The target is a muconolactone isomerase domain-containing protein from a Saprospiraceae bacterium, possibly just one domain of it. Its site combines a helical stretch with neighboring loops and strands.

Target sequence: MSENGGNIRYMVEFTIPDDFTQEMAESIPAQRNKVETYFYNGKLLSYTLAADRSKLWAIFVCHSEAELINLIEKLPMTKYLDYNYNQILFHEMITKFPSFSLN

The binder is a nanobody, numbered sequentially along its chain, and starts without a reliable predicted pose.

Starting sequence: QVQLVETGGGLVQPGGSLKLSCAASGSILNFILLGWYRQAPGKQRELVATMFLGKPIKSEDSVKGRFTISRDNAKNTVYLQMNSLKPEDTAVYYCNAEGLTASYGDYWGQGTQVTVSS

Modelled complex:
Amino acid sequence: MSENGGNIRYMVEFTIPDDFTQEMAESIPAQRNKVETYFYNGKLLSYTLAADRSKLWAIFVCHSEAELINLIEKLPMTKYLDYNYNQILFHEMITKFPSFSLN
Amino acid sequence: QVQLVETGGGLVQPGGSLKLSCAASGSILNFILLGWYRQAPGKQRELVATMFLGKPIKSEDSVKGRFTISRDNAKNTVYLQMNSLKPEDTAVYYCNAEGLTASYGDYWGQGTQVTVSS
Repeated sequence: MSENGGNIRYMVEFTIPDDFTQEMAESIPAQRNKVETYFYNGKLLSYTLAADRSKLWAIFVCHSEAELINLIEKLPMTKYLDYNYNQILFHEMITKFPSFSLN
Repeated sequence: QVQLVETGGGLVQPGGSLKLSCAASGSILNFILLGWYRQAPGKQRELVATMFLGKPIKSEDSVKGRFTISRDNAKNTVYLQMNSLKPEDTAVYYCNAEGLTASYGDYWGQGTQVTVSS
């Protein structure tokens, strides 16, 4: 999962402004593509949108805080958003059955 | 996968009104961008109106003030209210939903024909 992504995990919170523009909307296809690349490369573990659409949460896996910032700033939508982050001590979640491994 | 189905098209006289509906088979709340596009014969598909994060943000200049995008989250339906219709509004109208992830990627309906003619 994180072989080339590193072993430090960060929870990132993006704040989506209420006053958004067509320019922001036009960045969505590029944003989606970059997110998919990050999933494929093991840099991103999760990507979550709040029901009221005010917040977007993401868990990144990387080698350093410097790498985290670089990954965030390469996301096409970041320039329209505010963000903050915290390093994660642990992250636990259940996987869907039946592919769950019981080792 | 989400399916989008447009309804409400038809033949209407100039100056008339139509309301298009786009019913989604899943929750439209999972999409960050909802929109209506149209394509006249021999022309490229063009944007009509979009809704970003639940708020209307753009209408094409030629339809501004005449067409209104809206949604009903409980019915998983997006609407296009079309007023003061003109012959140049004749086109196939498509619903589009776009999300931020591959799971909620780019979905299009099959379209509904709107014909404005005497």

All structures and binding effects here are a model's educated guesses, computed rather than measured.

## Positions 28, 52 and 100

Is a variant with p.Ile28Tyr, p.Phe52Leu and p.Leu100Ile worth pursuing? No, it is predicted to bind worse. With one change in each CDR and no dependable pose before or after, contacts cannot say why.

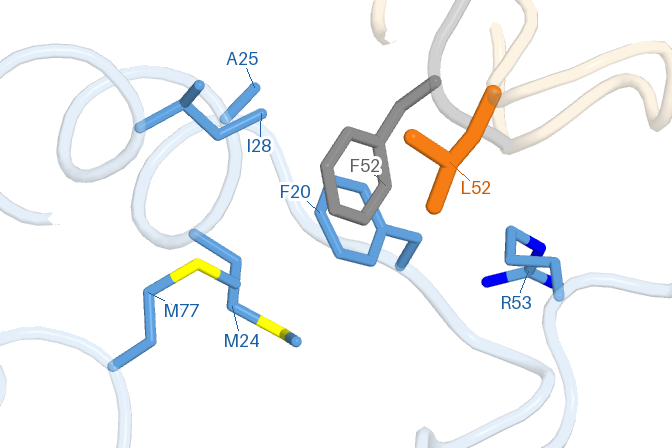
The p.Phe52Leu change near target Phe20, Met24 and Ile28, with the old side chain gray, the new orange and the target blue. These views use one predicted model apiece and draw its polar contacts as dashes; the discussion ignores those that don't recur across predictions.

## Positions 55, 98 and 103

Suppose the starting design receives p.Lys55Arg, p.Glu98Gln and p.Ser103Arg: what happens to binding? It is predicted to improve, making this the best design so far. A pose emerges, with CDR3's Gln98 grazing target Ile28, Pro29 and Arg32, though neither new arginine holds a steady contact. Removing a negative charge beside target Arg32 is no obvious gain, so the cause stays unclear.

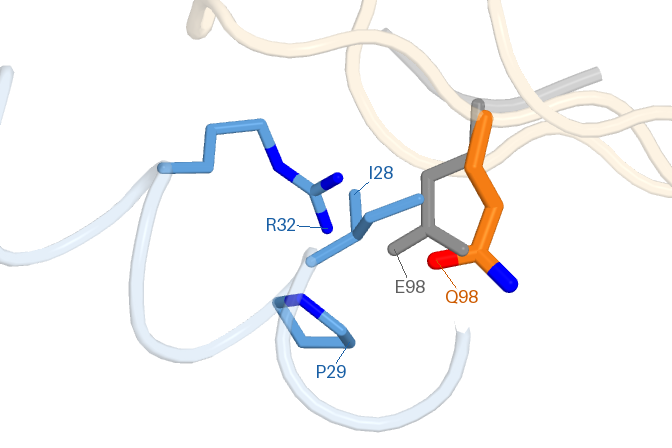
The p.Glu98Gln change beside target Ile28, Pro29 and Arg32.

## Positions 28 and 105

Do p.Ile28Phe and p.Gly105Val compromise recognition? Yes, severely, the model predicts. Binder Ile28 only brushed target Arg53, and binder Gly105 target Arg32, yet the pose becomes uncertain. Perhaps one of these spots lacks room for a larger residue.

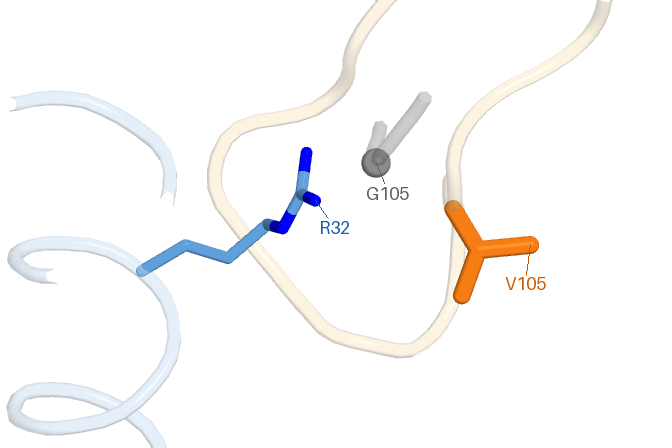
The p.Gly105Val change beside target Arg32.

## Positions 33 and 57

Are p.Leu33Phe and p.Ile57Leu worth pursuing? Yes, predicted binding is far better, and both are carried forward. In CDR1, Phe33 rests on target Ala25 and Ile28, as leucine did. In CDR2, Leu57 keeps target Phe20 and adds Gln22, although binder Leu100 leaves target Ile28. A broader ring and a differently branched chain may fit this largely nonpolar surface more closely.

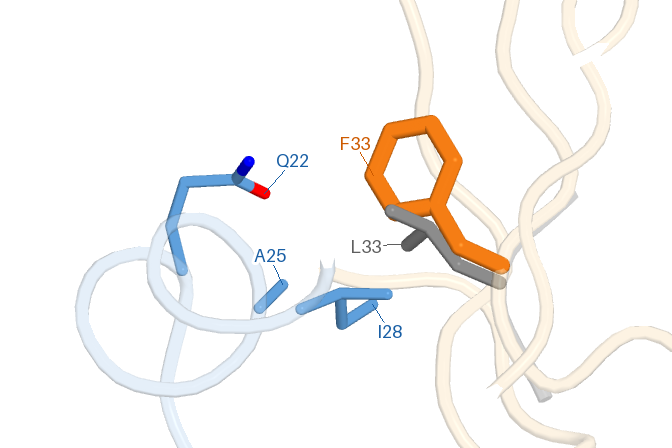
The p.Leu33Phe change near target Gln22, Ala25 and Ile28.

## Positions 52 and 57

What if p.Phe52Ser and p.Leu57Ser are introduced? Binding would probably weaken greatly. Binder Phe52 covered target Phe20, Met24, Ala25 and Ile28, with binder Leu57 against Phe20 and Gln22. Small, polar serines presumably cannot replace that packing, and no reliable pose remains.

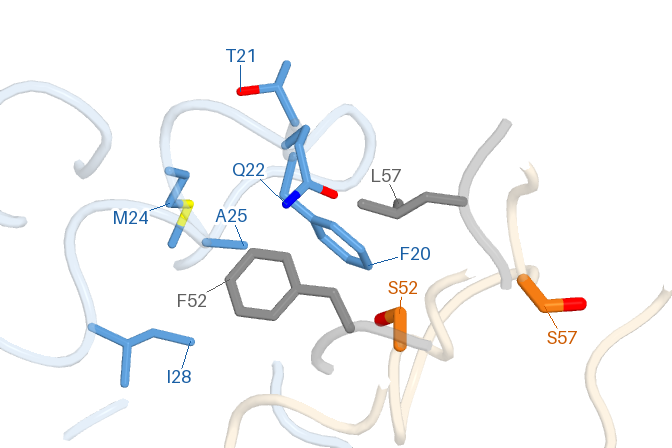
The p.Phe52Ser and p.Leu57Ser changes, overlaid on the earlier pose, near target Phe20, Gln22 and Ile28.

## Positions 33 and 55

Does restoring two starting residues, through p.Phe33Leu and p.Arg55Lys, compromise recognition? Yes, predicted binding drops sharply. Binder Leu33 keeps the ring's partners, target Ala25 and Ile28. Binder Lys55 still lies against target Phe20 but lacks the hydrogen bond that arginine by now makes to the target's Asp18 backbone. Equal charge may not replace arginine's reach, though the smaller residue at 33 could also matter.

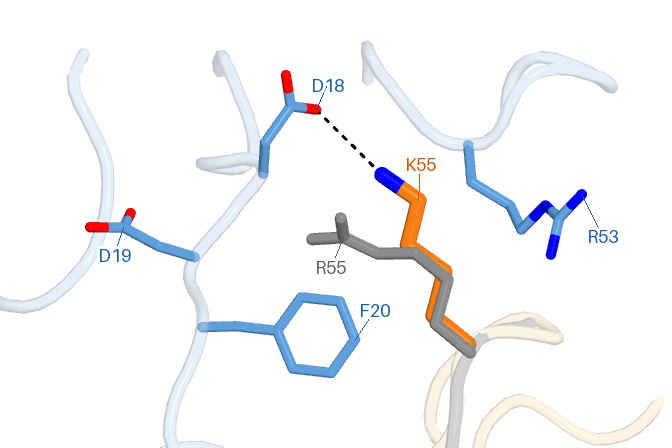
The p.Arg55Lys change near target Asp18 and Phe20.

## Positions 29, 53 and 105

Is the variant with p.Leu29Phe, p.Leu53Phe and p.Gly105Phe worth pursuing? No, it is expected to bind far worse. Binder Leu29 and Gly105 made backbone hydrogen bonds to target Arg53 and Arg32, respectively, while binder Leu53 nestled against target Ile16, Phe20 and Arg53. The pose is now unresolved, possibly because the added rings crowd the interface.

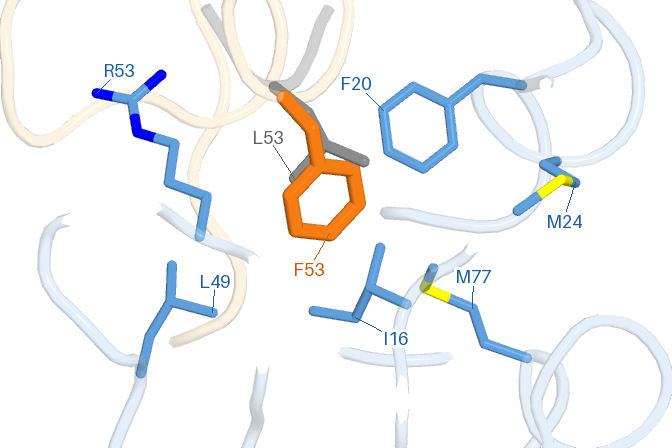
The p.Leu53Phe change near target Ile16, Phe20 and Arg53.

## Positions 98, 99 and 100

Suppose CDR3 takes p.Gln98Tyr, p.Gly99Arg and p.Leu100Ile: how does binding respond? It would likely be much weaker, and the model finds no convincing pose. Binder Gly99 offered its backbone to target Arg32, and binder Leu100 leaned on target Gln31 and Tyr47. Extra bulk and positive charge beside that arginine are plausible causes.

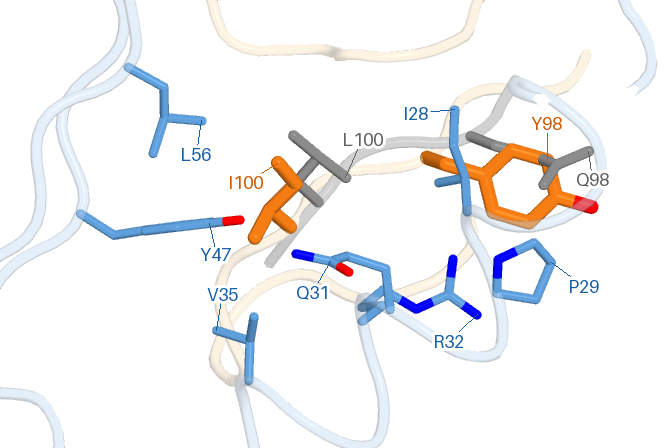
The p.Leu100Ile and p.Gln98Tyr changes near target Gln31, Arg32 and Tyr47.

## Positions 29 and 101

Do p.Leu29Gln and p.Thr101Ile compromise recognition? No, predicted recognition improves, and this becomes the best design so far. Binder Gln29 preserves the backbone bond to target Arg53. Binder Ile101 settles against target Tyr47, which threonine only skimmed. Binder Leu100 also reaches target Leu56, while binder Thr50 loses a hydrogen bond to target Gln22. Better nonpolar packing on the target's strands may explain the gain, though neither change is tested alone.

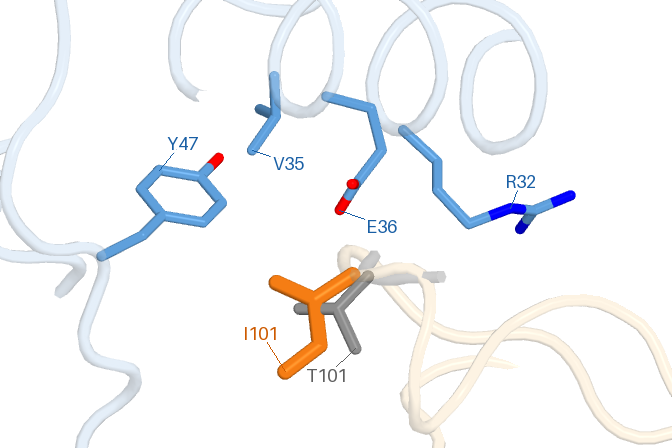
The p.Thr101Ile change near target Arg32, Glu36 and Tyr47.

## Positions 100 and 106

Are p.Leu100Gln and p.Asp106Arg worth pursuing? No, computed binding is far poorer, with no trustworthy pose. Binder Leu100 sat against target Gln31, Tyr47 and Leu56, where a polar amide may be costly to bury. Binder Asp106 lay at the edge of target Arg32, so reversing its charge could add repulsion.

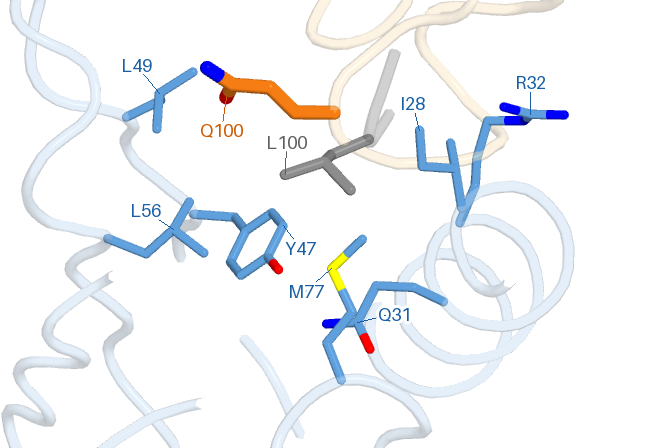
The p.Leu100Gln change, overlaid on the earlier pose, near target Gln31, Tyr47 and Leu56.

## Positions 33 and 98

What would p.Phe33Trp and p.Gln98Ser do to binding? They would probably weaken it substantially. Binder Trp33 retains target Ala25 and Ile28, and binder Ser98 gains a hydrogen bond to target Arg32. However, binder Arg55 and Gly105 lose their hydrogen bonds, and binder Leu57 leaves target Gln22. The larger ring may nudge the loops out of place.

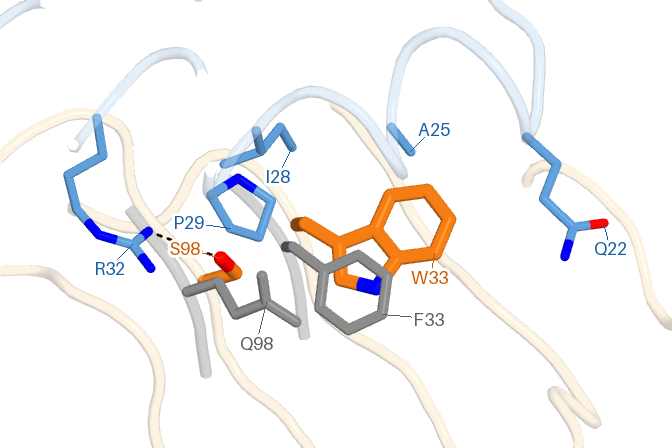
The p.Phe33Trp and p.Gln98Ser changes near target Ala25, Ile28 and Arg32.

## Positions 101 and 102

Do p.Ile101Asp and p.Ala102Thr compromise recognition? Yes, heavily in the prediction, which no longer settles on a pose. Binder Ile101 lay on target Tyr47, while binder Ala102 touched target Glu36 and bonded to it through the backbone. Aspartate trades nonpolar surface for a charge that Glu36 may repel, and threonine may crowd the bond.

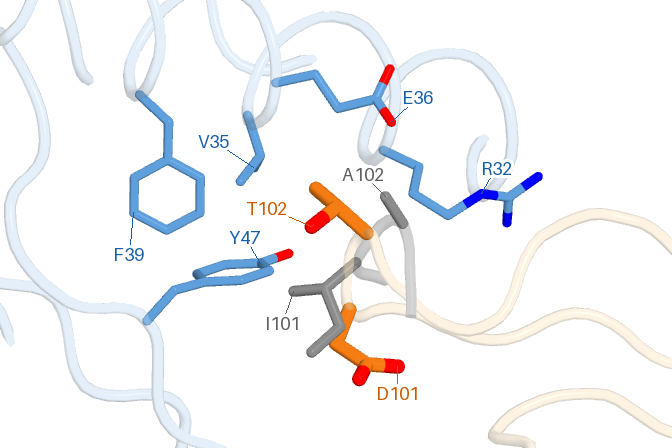
The p.Ala102Thr and p.Ile101Asp changes near target Glu36 and Tyr47.

## Positions 32, 52 and 54

Is the combination of p.Ile32Leu, p.Phe52Val and p.Gly54Tyr worth pursuing? No, it is modelled to bind far worse. Binder Leu32 adds target Phe20 and Arg53 to its contact with Ile28, but binder Val52 keeps only Phe20, and binder Tyr54 finds no stable partner. Binder Leu53 and Arg55 also slip off target Phe20. Scattered gains elsewhere apparently cannot offset the loosening of CDR2.

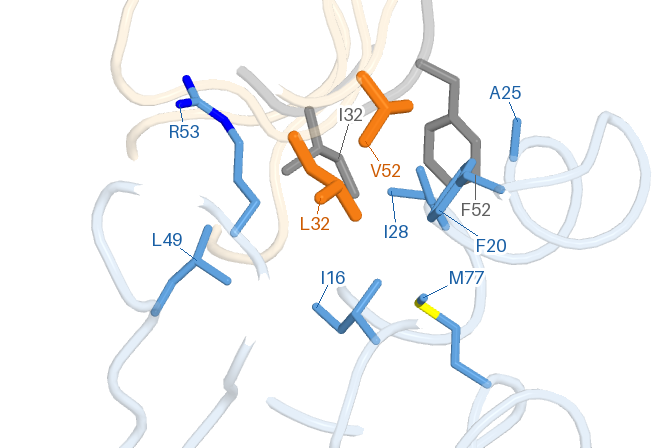
The p.Phe52Val and p.Ile32Leu changes near target Phe20, Ile28 and Arg53.

## Positions 52 and 99

Suppose p.Phe52Asp and p.Gly99Ile are introduced: what becomes of binding? It is expected to fall steeply, and the pose is left in doubt. Aspartate brings a charge to the greasy patch around target Phe20, while isoleucine may hinder the backbone's approach to target Arg32. Either could be enough.

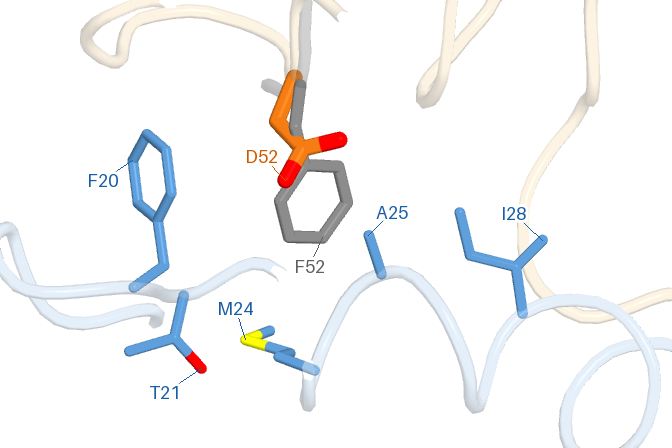
The p.Phe52Asp change, overlaid on the earlier pose, near target Phe20, Met24 and Ile28.

## Positions 52 and 102

Do p.Phe52Tyr and p.Ala102Tyr compromise recognition? Yes, predicted binding is far weaker, without a credible pose. At binder position 52 tyrosine adds just a hydroxyl, which the nonpolar patch might not accommodate. At 102 it puts a whole ring where a methyl met target Glu36, so the hydroxyl cannot be singled out.

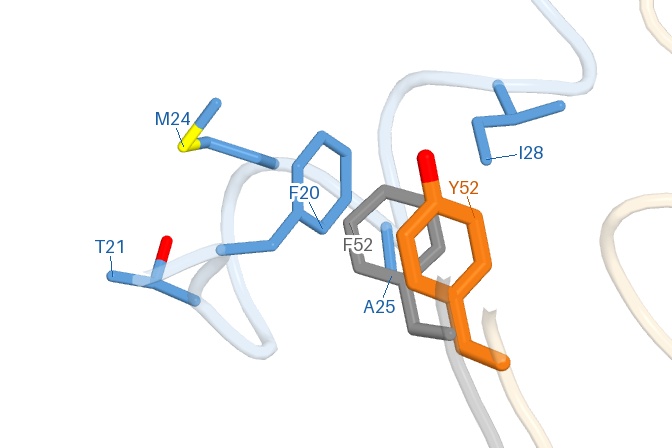
The p.Phe52Tyr change near target Phe20, Met24 and Ile28.

## Positions 53 and 105

Are p.Leu53Phe and p.Gly105Ala worth pursuing? No, the pair is predicted to bind worse. Binder Phe53 keeps leucine's partners and adds target Met24 and Met77. Binder Ala105 retains the backbone bond and now presses on target Arg32. These contacts do not explain the decline, but the surviving pose suggests that Phe53 alone did not undo the earlier variant with three new rings.

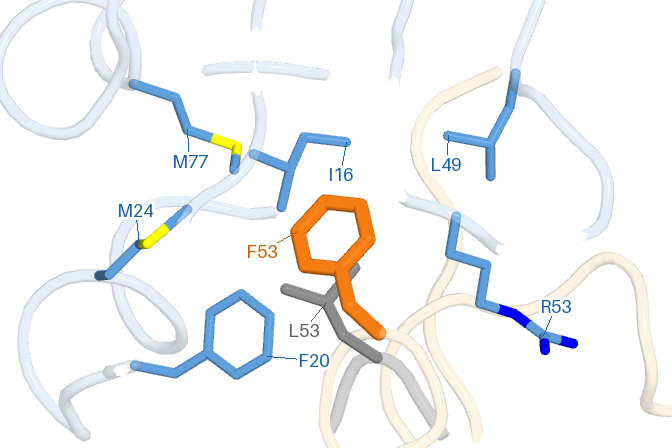
The p.Leu53Phe change near target Phe20, Met24 and Met77.

## Positions 50 and 52

What happens to binding with p.Thr50Ile and p.Phe52His? It would likely weaken greatly. The pose shifts, and binder Ile32, Phe33 and Ile50 move onto target Phe20. Binder His52 touches target Phe20 and Arg53 but gives up Met24, Ala25 and Ile28, while binder Leu53 leaves target Ile16 and Phe20. A smaller, more polar ring may anchor CDR2 poorly.

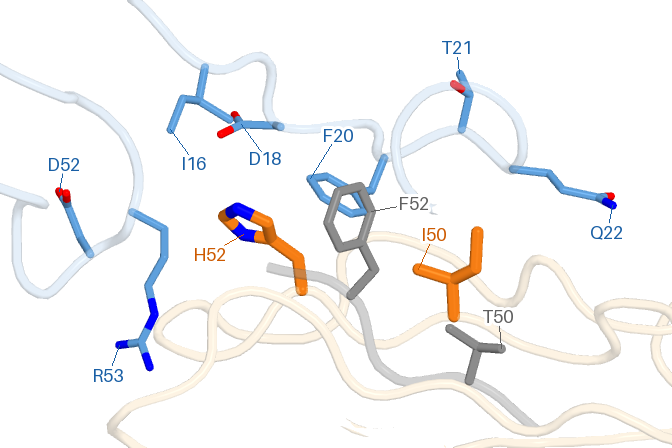
The p.Phe52His and p.Thr50Ile changes near target Phe20, Gln22 and Arg53.

## Positions 32, 98 and 105

Do p.Ile32Asn, p.Gln98Leu and p.Gly105Arg compromise recognition? Yes, the predicted loss is large, and no firm pose survives. Asparagine replaces the binder's nonpolar contact with target Ile28, leucine alters a marginal contact, and arginine brings like charge toward target Arg32. Their separate effects are unknown.

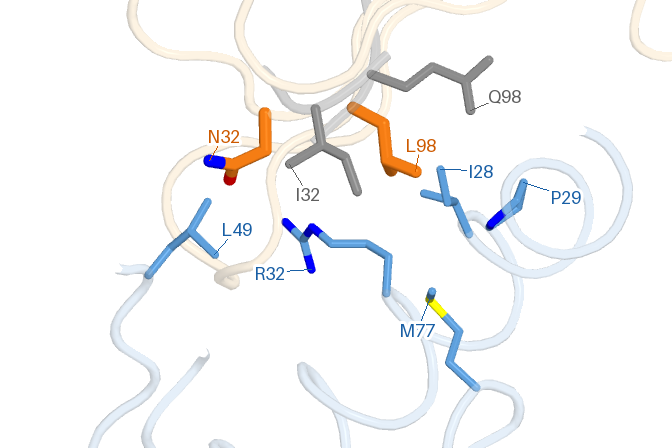
The p.Gln98Leu and p.Ile32Asn changes near target Ile28, Pro29 and Arg32.

## What the target wants

The best design overall carries p.Leu29Gln, p.Leu33Phe, p.Lys55Arg, p.Ile57Leu, p.Glu98Gln, p.Thr101Ile and p.Ser103Arg. It is predicted to bind far better than the start, with a confident interface.

Final sequence: QVQLVETGGGLVQPGGSLKLSCAASGSIQNFIFLGWYRQAPGKQRELVATMFLGRPLKSEDSVKGRFTISRDNAKNTVYLQMNSLKPEDTAVYYCNAQGLIARYGDYWGQGTQVTVSS

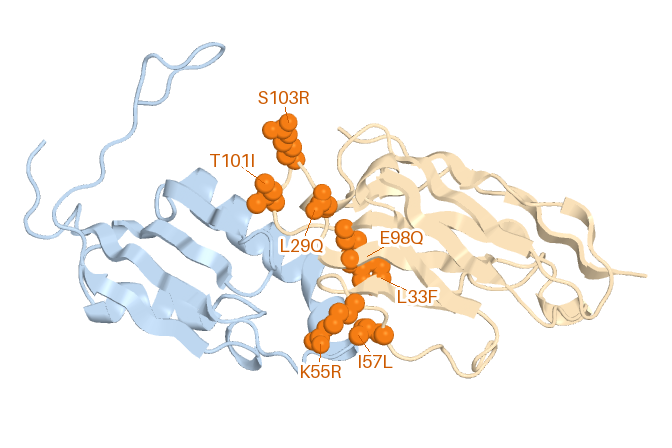
The final complex, with the target pale blue, the binder pale orange and side chains that differ from the start as orange spheres.

The predictions favor a close nonpolar fit around target Phe20 and Ile28, supplied by binder Ile32, Phe33, Phe52, Leu53 and Leu57. Every variant replacing Phe52 fares worse, although always alongside other changes. Binder Leu100 and Ile101 cover a second patch at target Tyr47.

Hydrogen bonds frame this packing. Binder Arg55 reaches the target's Asp18 backbone, and the backbone of binder Gln29 meets target Arg53. In CDR3 the predictions favor small residues, with the backbones of Gly99 and Gly105 bonding to target Arg32 and that of Ala102 to target Glu36.

They disfavor polar replacements on the nonpolar patches, bulk at those small CDR3 positions, and probably more positive charge beside target Arg32. The binder's framework Arg71 remains near target Arg53, a possible repulsion that no variant tests.